# Designing a minibinder against peptidyl-prolyl cis-trans isomerase C

The target is peptidyl-prolyl cis-trans isomerase C.

Target sequence: MARASARHILVKTREEAEKLKQRLEKGEDFAVLAKKYSLCPSKKQGGDLGEFGPGQMVKAFDDVVFKKALLTIHGPVKTRFGFHLIQTLYRS

Starting binder: GEEEEREVEPMFPMMVRAFRRFIKKVGEDRRYYRRKLRRFMRKFKKAKSLEEKVKVIEEMMEVFN

This is the structural model for those sequences.
Amino acid sequence: MARASARHILVKTREEAEKLKQRLEKGEDFAVLAKKYSLCPSKKQGGDLGEFGPGQMVKAFDDVVFKKALLTIHGPVKTRFGFHLIQTLYRS
Amino acid sequence: GEEEEREVEPMFPMMVRAFRRFIKKVGEDRRYYRRKLRRFMRKFKKAKSLEEKVKVIEEMMEVFN
Repeated sequence: MARASARHILVKTREEAEKLKQRLEKGEDFAVLAKKYSLCPSKKQGGDLGEFGPGQMVKAFDDVVFKKALLTIHGPVKTRFGFHLIQTLYRS
Repeated sequence: GEEEEREVEPMFPMMVRAFRRFIKKVGEDRRYYRRKLRRFMRKFKKAKSLEEKVKVIEEMMEVFN
């Protein structure tokens, strides 16, 4: 069965997410930005979501995590809770 | 609707997992955070509408913000 590991940052607005995405792409530390700005409790682990299989997360996450390039910062992805920046760390 | 349920339902277990990882590492106040998590889990289990589930998730997000 396929497995993946990812981390994310959740913020309220698209504008906040776009600004953070630019900072990440310029080399700022993902975990530091997650701890400072993310709304999700995973901020306490630098945004780390651990390892999961397909269908265990929001569908929009699955499409990114299992289909798109590793290590690239993807998003903003909209959900009812705001906007997510997602980085897939590995797939097996 | 159905799409919102597919967004909301998976967010809760993800947040519970993150909350548990925090509790394992917190020194002081571990009992306080365990009690909060148990209350969120009970509320989510009892929730009868999508909006009630959303409220629980939003309350969980507020613990650290």

All structures and outcomes here come from computation, not from experiment.

## The first and third helices

The first design changes the binder's Glu7 to Leu and Met60 to Leu. Glu7 rests on the target's Thr79 and hydrogen-bonds to its Arg80 backbone, while Met60 grazes its Pro41. Predicted affinity stays about the same, so the starting binder remains the running best. Leu7 gives up the hydrogen bond and only brushes the target's Val58, whereas Leu60 settles against Pro41. The effects may cancel, or both may be small.

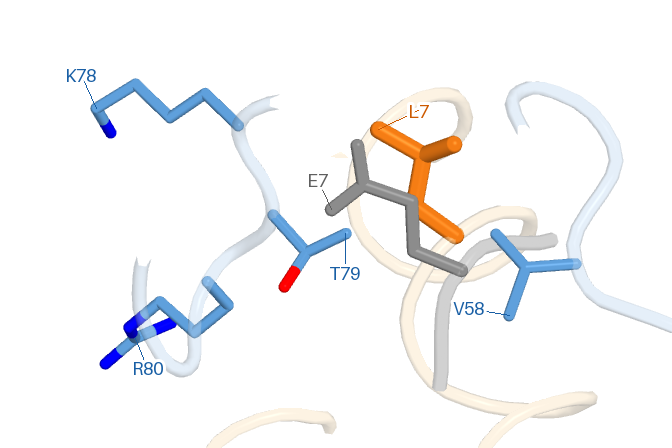
Glu7 to Leu near the target's Val58, Thr79 and Arg80, with the old side chain gray, the new one orange and target residues blue. Here and below, any dashes link polar atoms that lie close in one sampled model; the discussion ignores those that don't recur across predictions.

Next come Ala18 to Gln and Met61 to Thr. Ala18 sits against the target's Pro41 and Ser42, its backbone bonded to Gln45, and Met61 touches the target's Leu39. With these installed, the binder is expected to be far inferior. Gln18 reaches the target's Leu49 and Thr61 keeps Leu39, but the binder's Met11 leaves the target's Val58 and His84. The longer residue at 18 may be displacing the first helix.

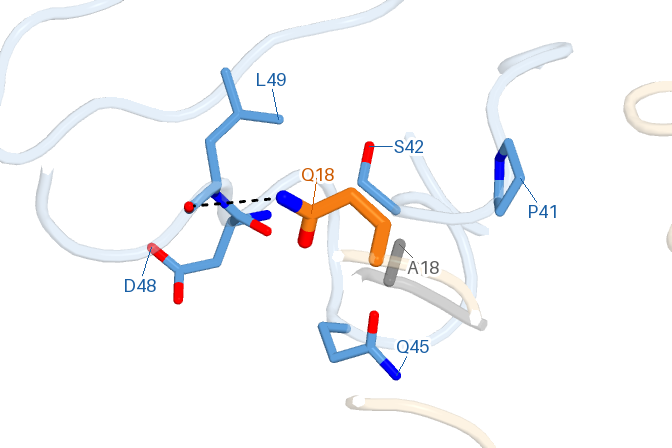
Ala18 to Gln beside the target's Pro41, Ser42, Gln45 and Leu49.

The binder's Glu28 to Gly is paired with Val54 to Ile. Glu28 lies in a loop with no lasting target contact, and Val54 leans on the target's Arg80 and Phe81. The modelled complex is about as stable as before, and neither replacement is kept. Gly28 also stays clear of the target and Ile54 has the same partners, so the extra methylene apparently adds little.

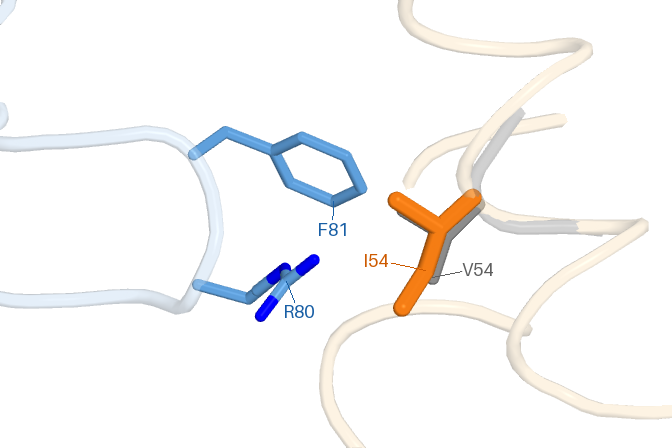
Val54 to Ile beside the target's Arg80 and Phe81.

## Around the target's Pro41 and Phe81

Ala18 to Glu alters the binder's contact with the target's Pro41 and Ser42, and Ile57 to Thr alters its contact with Phe81. Predicted binding deteriorates sharply. No reliable bound arrangement emerges, so there are no contacts to read. A long side chain at 18 or a hydroxyl against the aromatic ring could be responsible.

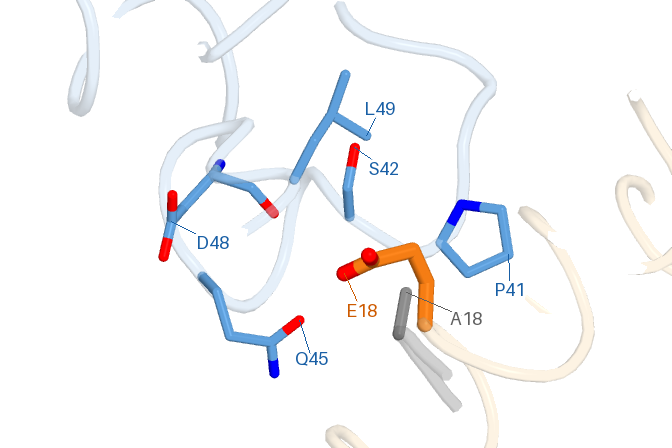
Ala18 to Glu with the target's Pro41, Ser42, Gln45 and Leu49.

The same region takes Met15 to Phe, Ala18 to Asp and Ile57 to Val. Met15 covers the target's Cys40 and Pro41, Ala18 its Pro41 and Ser42, and Ile57 its Phe81. Computed recognition of the target is poorer. All the new side chains keep those partners, but the binder's Val54 loses Phe81 and its Met14 loses the target's Leu49. Shortening residue 57 may loosen the packing, though the replacements cannot be separated.

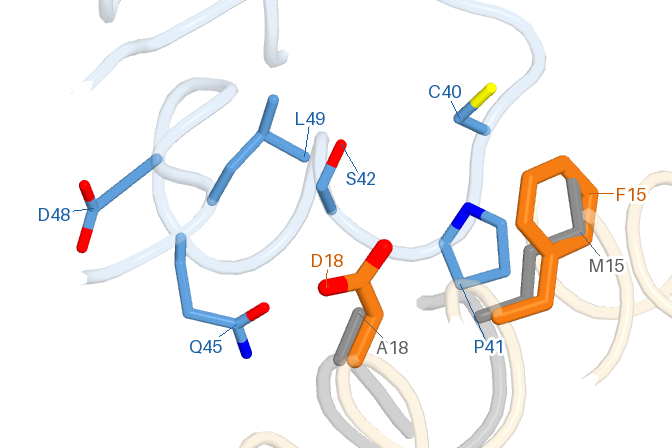
Ala18 to Asp and Met15 to Phe near the target's Cys40, Pro41 and Ser42.

Another design combines Pro10 to Glu, Met11 to Phe and Ala18 to Asp. Pro10 touches the target's Met57 and Val58, Met11 its Val58, Phe81 and His84, and Ala18 its Pro41 and Ser42. Predicted affinity goes up, and this becomes the running best.

Glu10 stays on Val58 and hydrogen-bonds to the target's Lys59 backbone. Phe11 keeps the methionine's partners and adds the target's Cys40, while Asp18 still fits against Pro41 and Ser42. A rigid aromatic ring plausibly fills this largely nonpolar hollow better, and removing a proline may steady the helix, but the credit belongs to the combination.

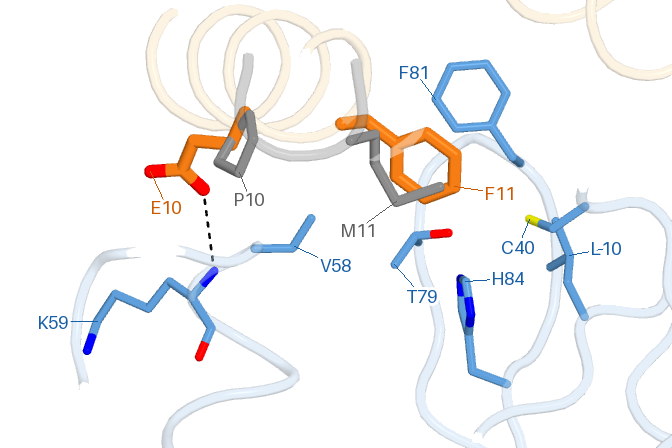
Met11 to Phe and Pro10 to Glu among the target's Cys40, Val58, Lys59, Phe81 and His84.

## The face around the target's Leu49

On the new running best, the binder's Met14 goes to Phe and Arg21 to Val. Met14 nestles among the target's Leu49, Met57, Val58 and Phe61. Arg21 touches Leu49 and holds the target's Asp48 by a salt bridge and a backbone hydrogen bond. The variant is predicted to be a much weaker binder.

Phe14 reaches the target's His8 and His84 but leaves Val58, and the binder's Glu10 loses its hydrogen bond. Val21 still touches Asp48 but cannot pair with its charge. Both the lost salt bridge and a stiff ring where a flexible chain used to fit are plausible causes.

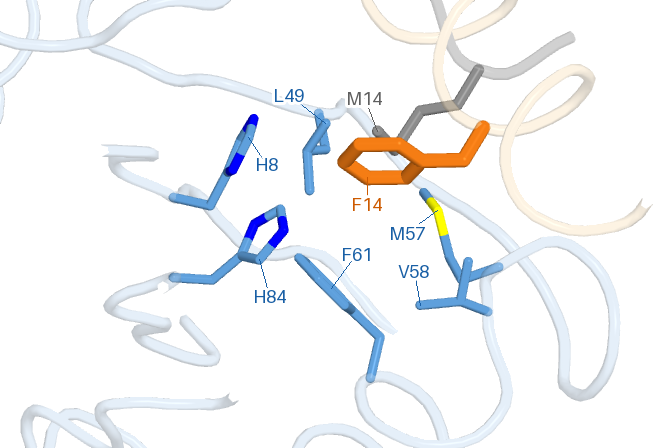
Met14 to Phe among the target's His8, Leu49, Met57, Val58, Phe61 and His84.

## The ends of the interface

Toward the binder's C-terminus, Glu58 goes to Ile and Asn65 to Phe. Glu58 lies against the target's Phe81, while Asn65 touches its Leu39 and hydrogen-bonds to the Leu39 backbone and to Lys43. The complex is expected to be much less stable. Ile58 makes no lasting contact, and Phe65 keeps only the packing on Leu39. Nonpolar bulk seems a poor exchange for the amide's hydrogen bonds.

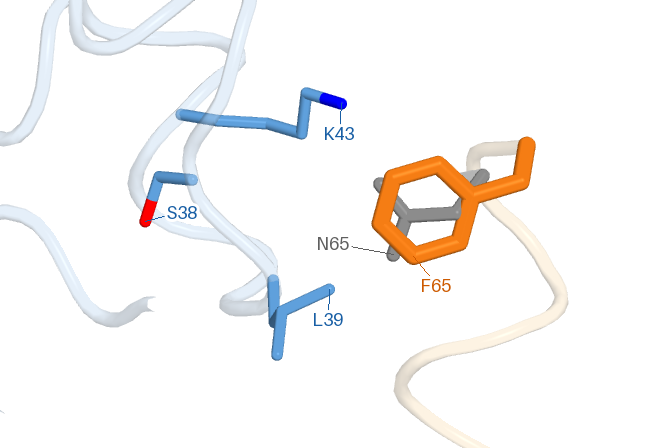
Asn65 to Phe beside the target's Ser38, Leu39 and Lys43.

At the other end, the binder takes Glu7 to Val and Leu50 to Asp. Glu7 engages the target's Thr79 and Arg80 backbone, and Leu50 just reaches Arg80. Modelled binding falls steeply. Val7 merely skims this loop, and Asp50 makes no stable contact. Leu7 lost the same hydrogen bond without evident cost, so that loss is an unlikely explanation. Valine's low helix propensity or the new charge at 50 may matter more.

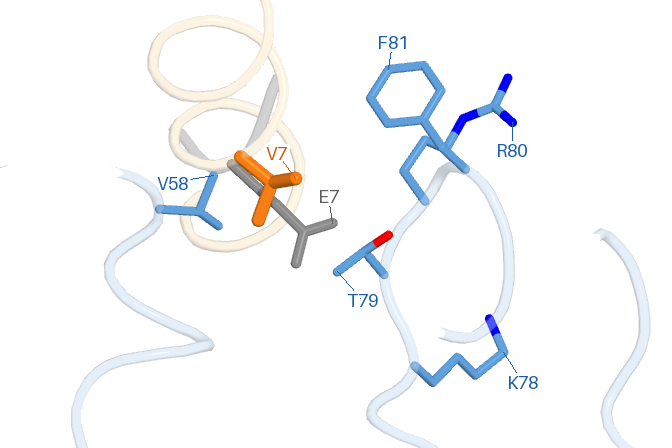
Glu7 to Val near the target's Thr79, Arg80 and Phe81.

## The target's Leu39 to Lys44 stretch

The following design carries Arg21 to Tyr, Met61 to Arg and Phe64 to Trp. Arg21 pairs with the target's Asp48, Met61 touches its Leu10, Leu39 and Phe81, and Phe64 lies on its Pro41 and Lys44. Predicted recognition is far poorer, with no dependable placement on the target. Removing a salt bridge, putting charge into a nonpolar patch and enlarging a ring could each contribute.

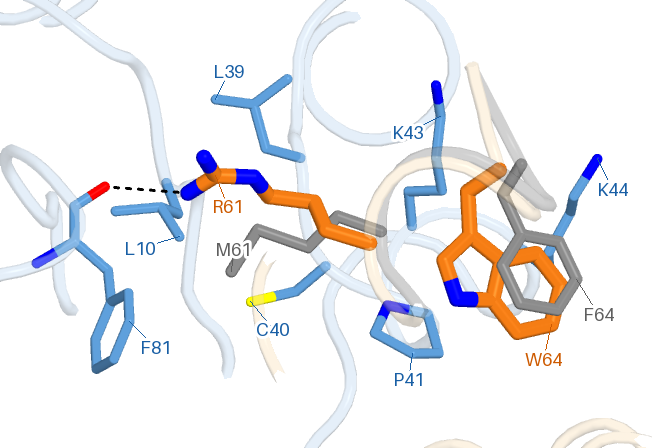
Phe64 to Trp and Met61 to Arg with the target's Leu10, Leu39, Pro41, Lys44 and Phe81.

Then come Met15 to Tyr and Ile57 to Asp, at binder positions that touch the target's Pro41 and Phe81 respectively. Predicted affinity drops a long way, again without a trustworthy bound structure. Burying a carboxylate against Phe81 would be costly, which fits the earlier result with Thr57, although the tyrosine cannot be cleared.

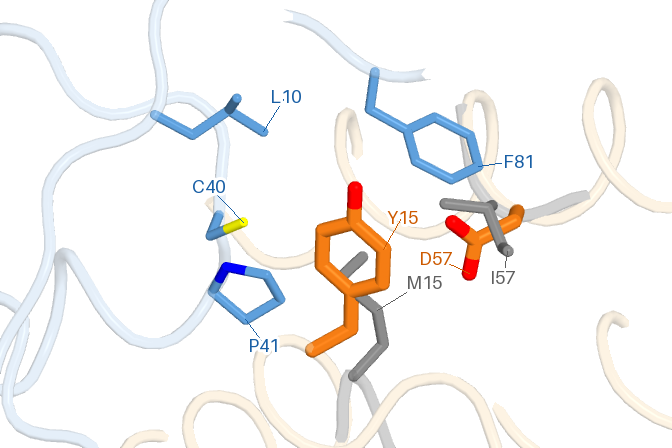
Met15 to Tyr and Ile57 to Asp, overlaid on the earlier design's pose, near the target's Cys40, Pro41 and Phe81.

Met15 to Phe returns, now with Glu28 to Gly and Glu62 to Lys. The binder's Met15 touches the target's Pro41, and neither glutamate has a regular partner there. The result is predicted to be a roughly equivalent binder, so the running best stands. Phe15 picks up the target's Cys40 as the binder's Phe11 shifts from it toward Thr79, suggesting that packing is only redistributed. Gly28 and Lys62 stay out of the interface.

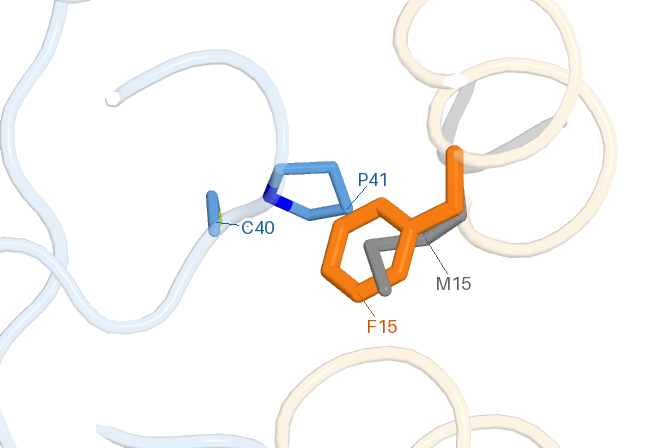
Met15 to Phe against the target's Cys40 and Pro41.

Met15 to Phe is also tried with Pro13 to Phe. Met15 again starts on the target's Pro41, while Pro13 has no consistent target contact. The computed complex is more stable, and both replacements enter the running best.

Phe15 covers Cys40 and Pro41, the binder's Met14 gains the target's His8, and Asp18 hydrogen-bonds to the target's Ser42 backbone. Phe13 itself stays off the target. Since Phe15 brought no clear gain in the preceding design, removing a mid-helix proline may be what helps, by letting the helix seat better. Neither replacement is tested alone.

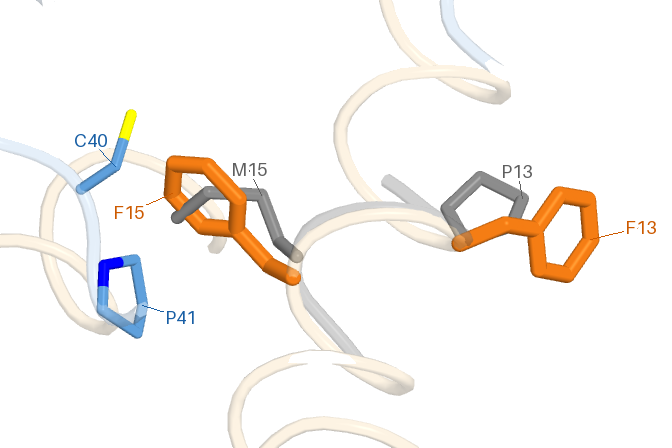
Met15 to Phe and Pro13 to Phe, shown with the target's Cys40 and Pro41.

## The middle of the first helix

The next replacements are Met14 to Phe, Asp18 to Tyr and Val54 to Ile. Met14 contacts the target's His8, Leu49, Met57, Val58 and Phe61, Asp18 its Pro41 and Ser42, and Val54 its Arg80 and Phe81. Predicted binding worsens greatly.

Phe14 retains only Leu49 and Met57. Tyr18 finds hydrogen bonds to the target's Gln45 and Asp48 backbone, but both it and the binder's Phe15 lose Pro41. Ile54 keeps its partners and seemed harmless earlier, so the rings at 14 and 18 are the likelier culprits, perhaps propping the helix away.

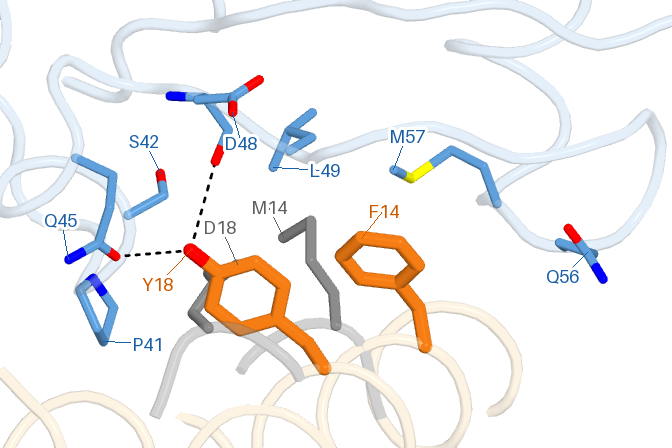
Met14 to Phe and Asp18 to Tyr near the target's Pro41, Ser42, Gln45, Asp48, Leu49 and Met57.

## The rim at the target's Lys44

The binder's Phe22 to Lys comes with Phe64 to Met. Both rings lie against the target's Lys44, and Phe64 also touches its Pro41. Modelled recognition is much poorer. Lys22 brings a positive charge close to Lys44, and Met64 keeps only Pro41. Repulsion probably compounds the loss of aromatic packing along the lysine's side chain.

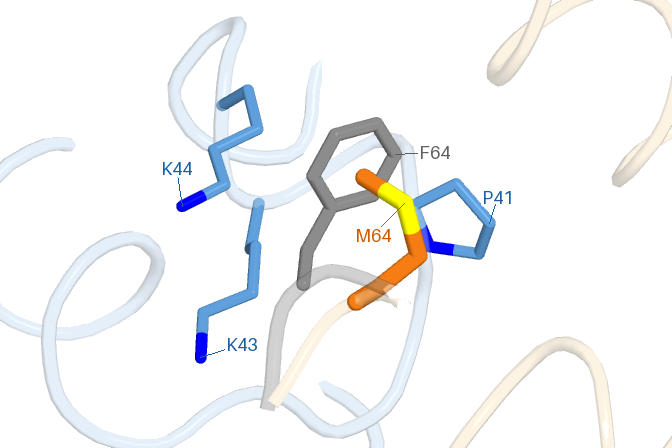
Phe64 to Met beside the target's Pro41, Lys43 and Lys44.

Phe19 to Gln and Phe22 to Tyr change binder rings that rest on the target's Pro41 and Lys44 respectively. Expected affinity goes down markedly. Gln19 still meets Pro41 and Tyr22 adds the target's Gln45, but the binder's Asp18 loses its hydrogen bond and Phe64 its packing on Lys44. Added polarity may unsettle this cluster of rings.

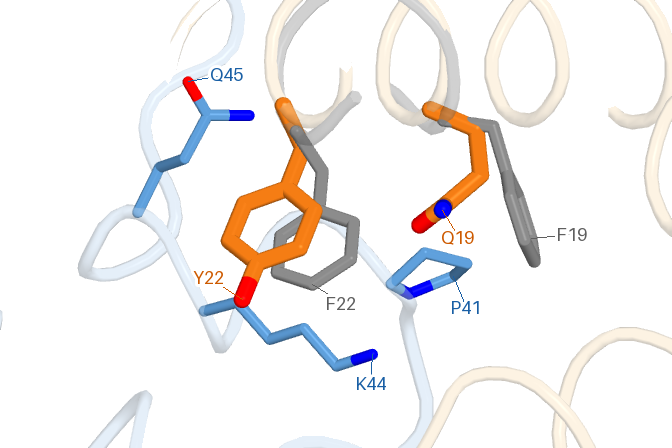
Phe22 to Tyr and Phe19 to Gln near the target's Pro41, Lys44 and Gln45.

Phe22 to Leu is combined with Val54 to Leu and Asn65 to Trp. The original residues meet the target at Lys44, at Arg80 and Phe81, and at Leu39 and Lys43 respectively. The binder is predicted to be far inferior, and no credible complex is obtained. Contacts cannot explain this, though it echoes the earlier losses of Phe22 and Asn65.

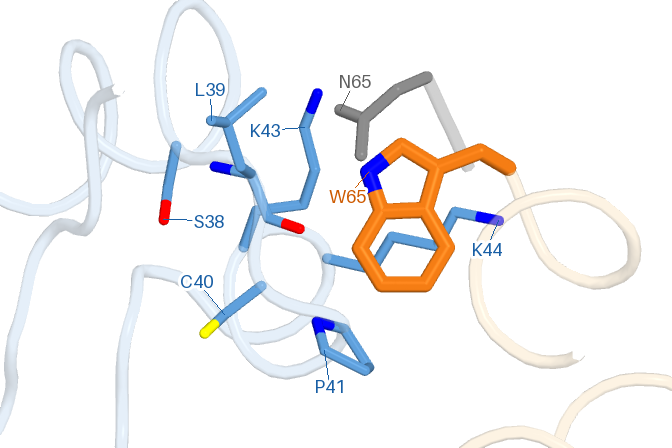
Asn65 to Trp with the target's Leu39, Pro41, Lys43 and Lys44.

## What the target wants

The best design overall carries Pro10 to Glu, Met11 to Phe, Pro13 to Phe, Met15 to Phe and Ala18 to Asp. It is predicted to bind better than the starting binder, with a confidently modelled interface.

Final binder: GEEEEREVEEFFFMFVRDFRRFIKKVGEDRRYYRRKLRRFMRKFKKAKSLEEKVKVIEEMMEVFN

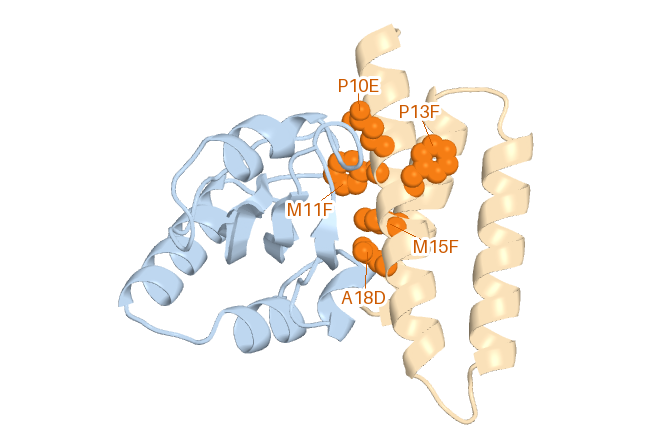
The whole final complex, with the target pale blue, the binder pale orange and the side chains that differ from the start as orange spheres.

The predictions favor a proline-free first helix with a nonpolar center, though every lesson here rests on replacements made in combination. On the binder, they favor Phe11 against the target's Val58, Phe81 and His84, and a flexible Met14 among its Leu49, Met57 and Phe61. Phenylalanines at 15, 19, 22 and 64 cover the target's Pro41 and Lys44, while nonpolar residues at 54, 57 and 61 surround its Phe81.

Polar anchors border this center. The binder's Glu10 meets the target's Lys59 backbone, Arg21 pairs with its Asp48, and Asn65 holds its Leu39 and Lys43. Position 18 appears to need a short side chain such as Asp.

The predictions argue against long residues at binder position 18, rings at 14 or 65, polar or charged residues at 57 and 61, and giving up Arg21 or Phe22, particularly for a positive charge beside the target's Lys44.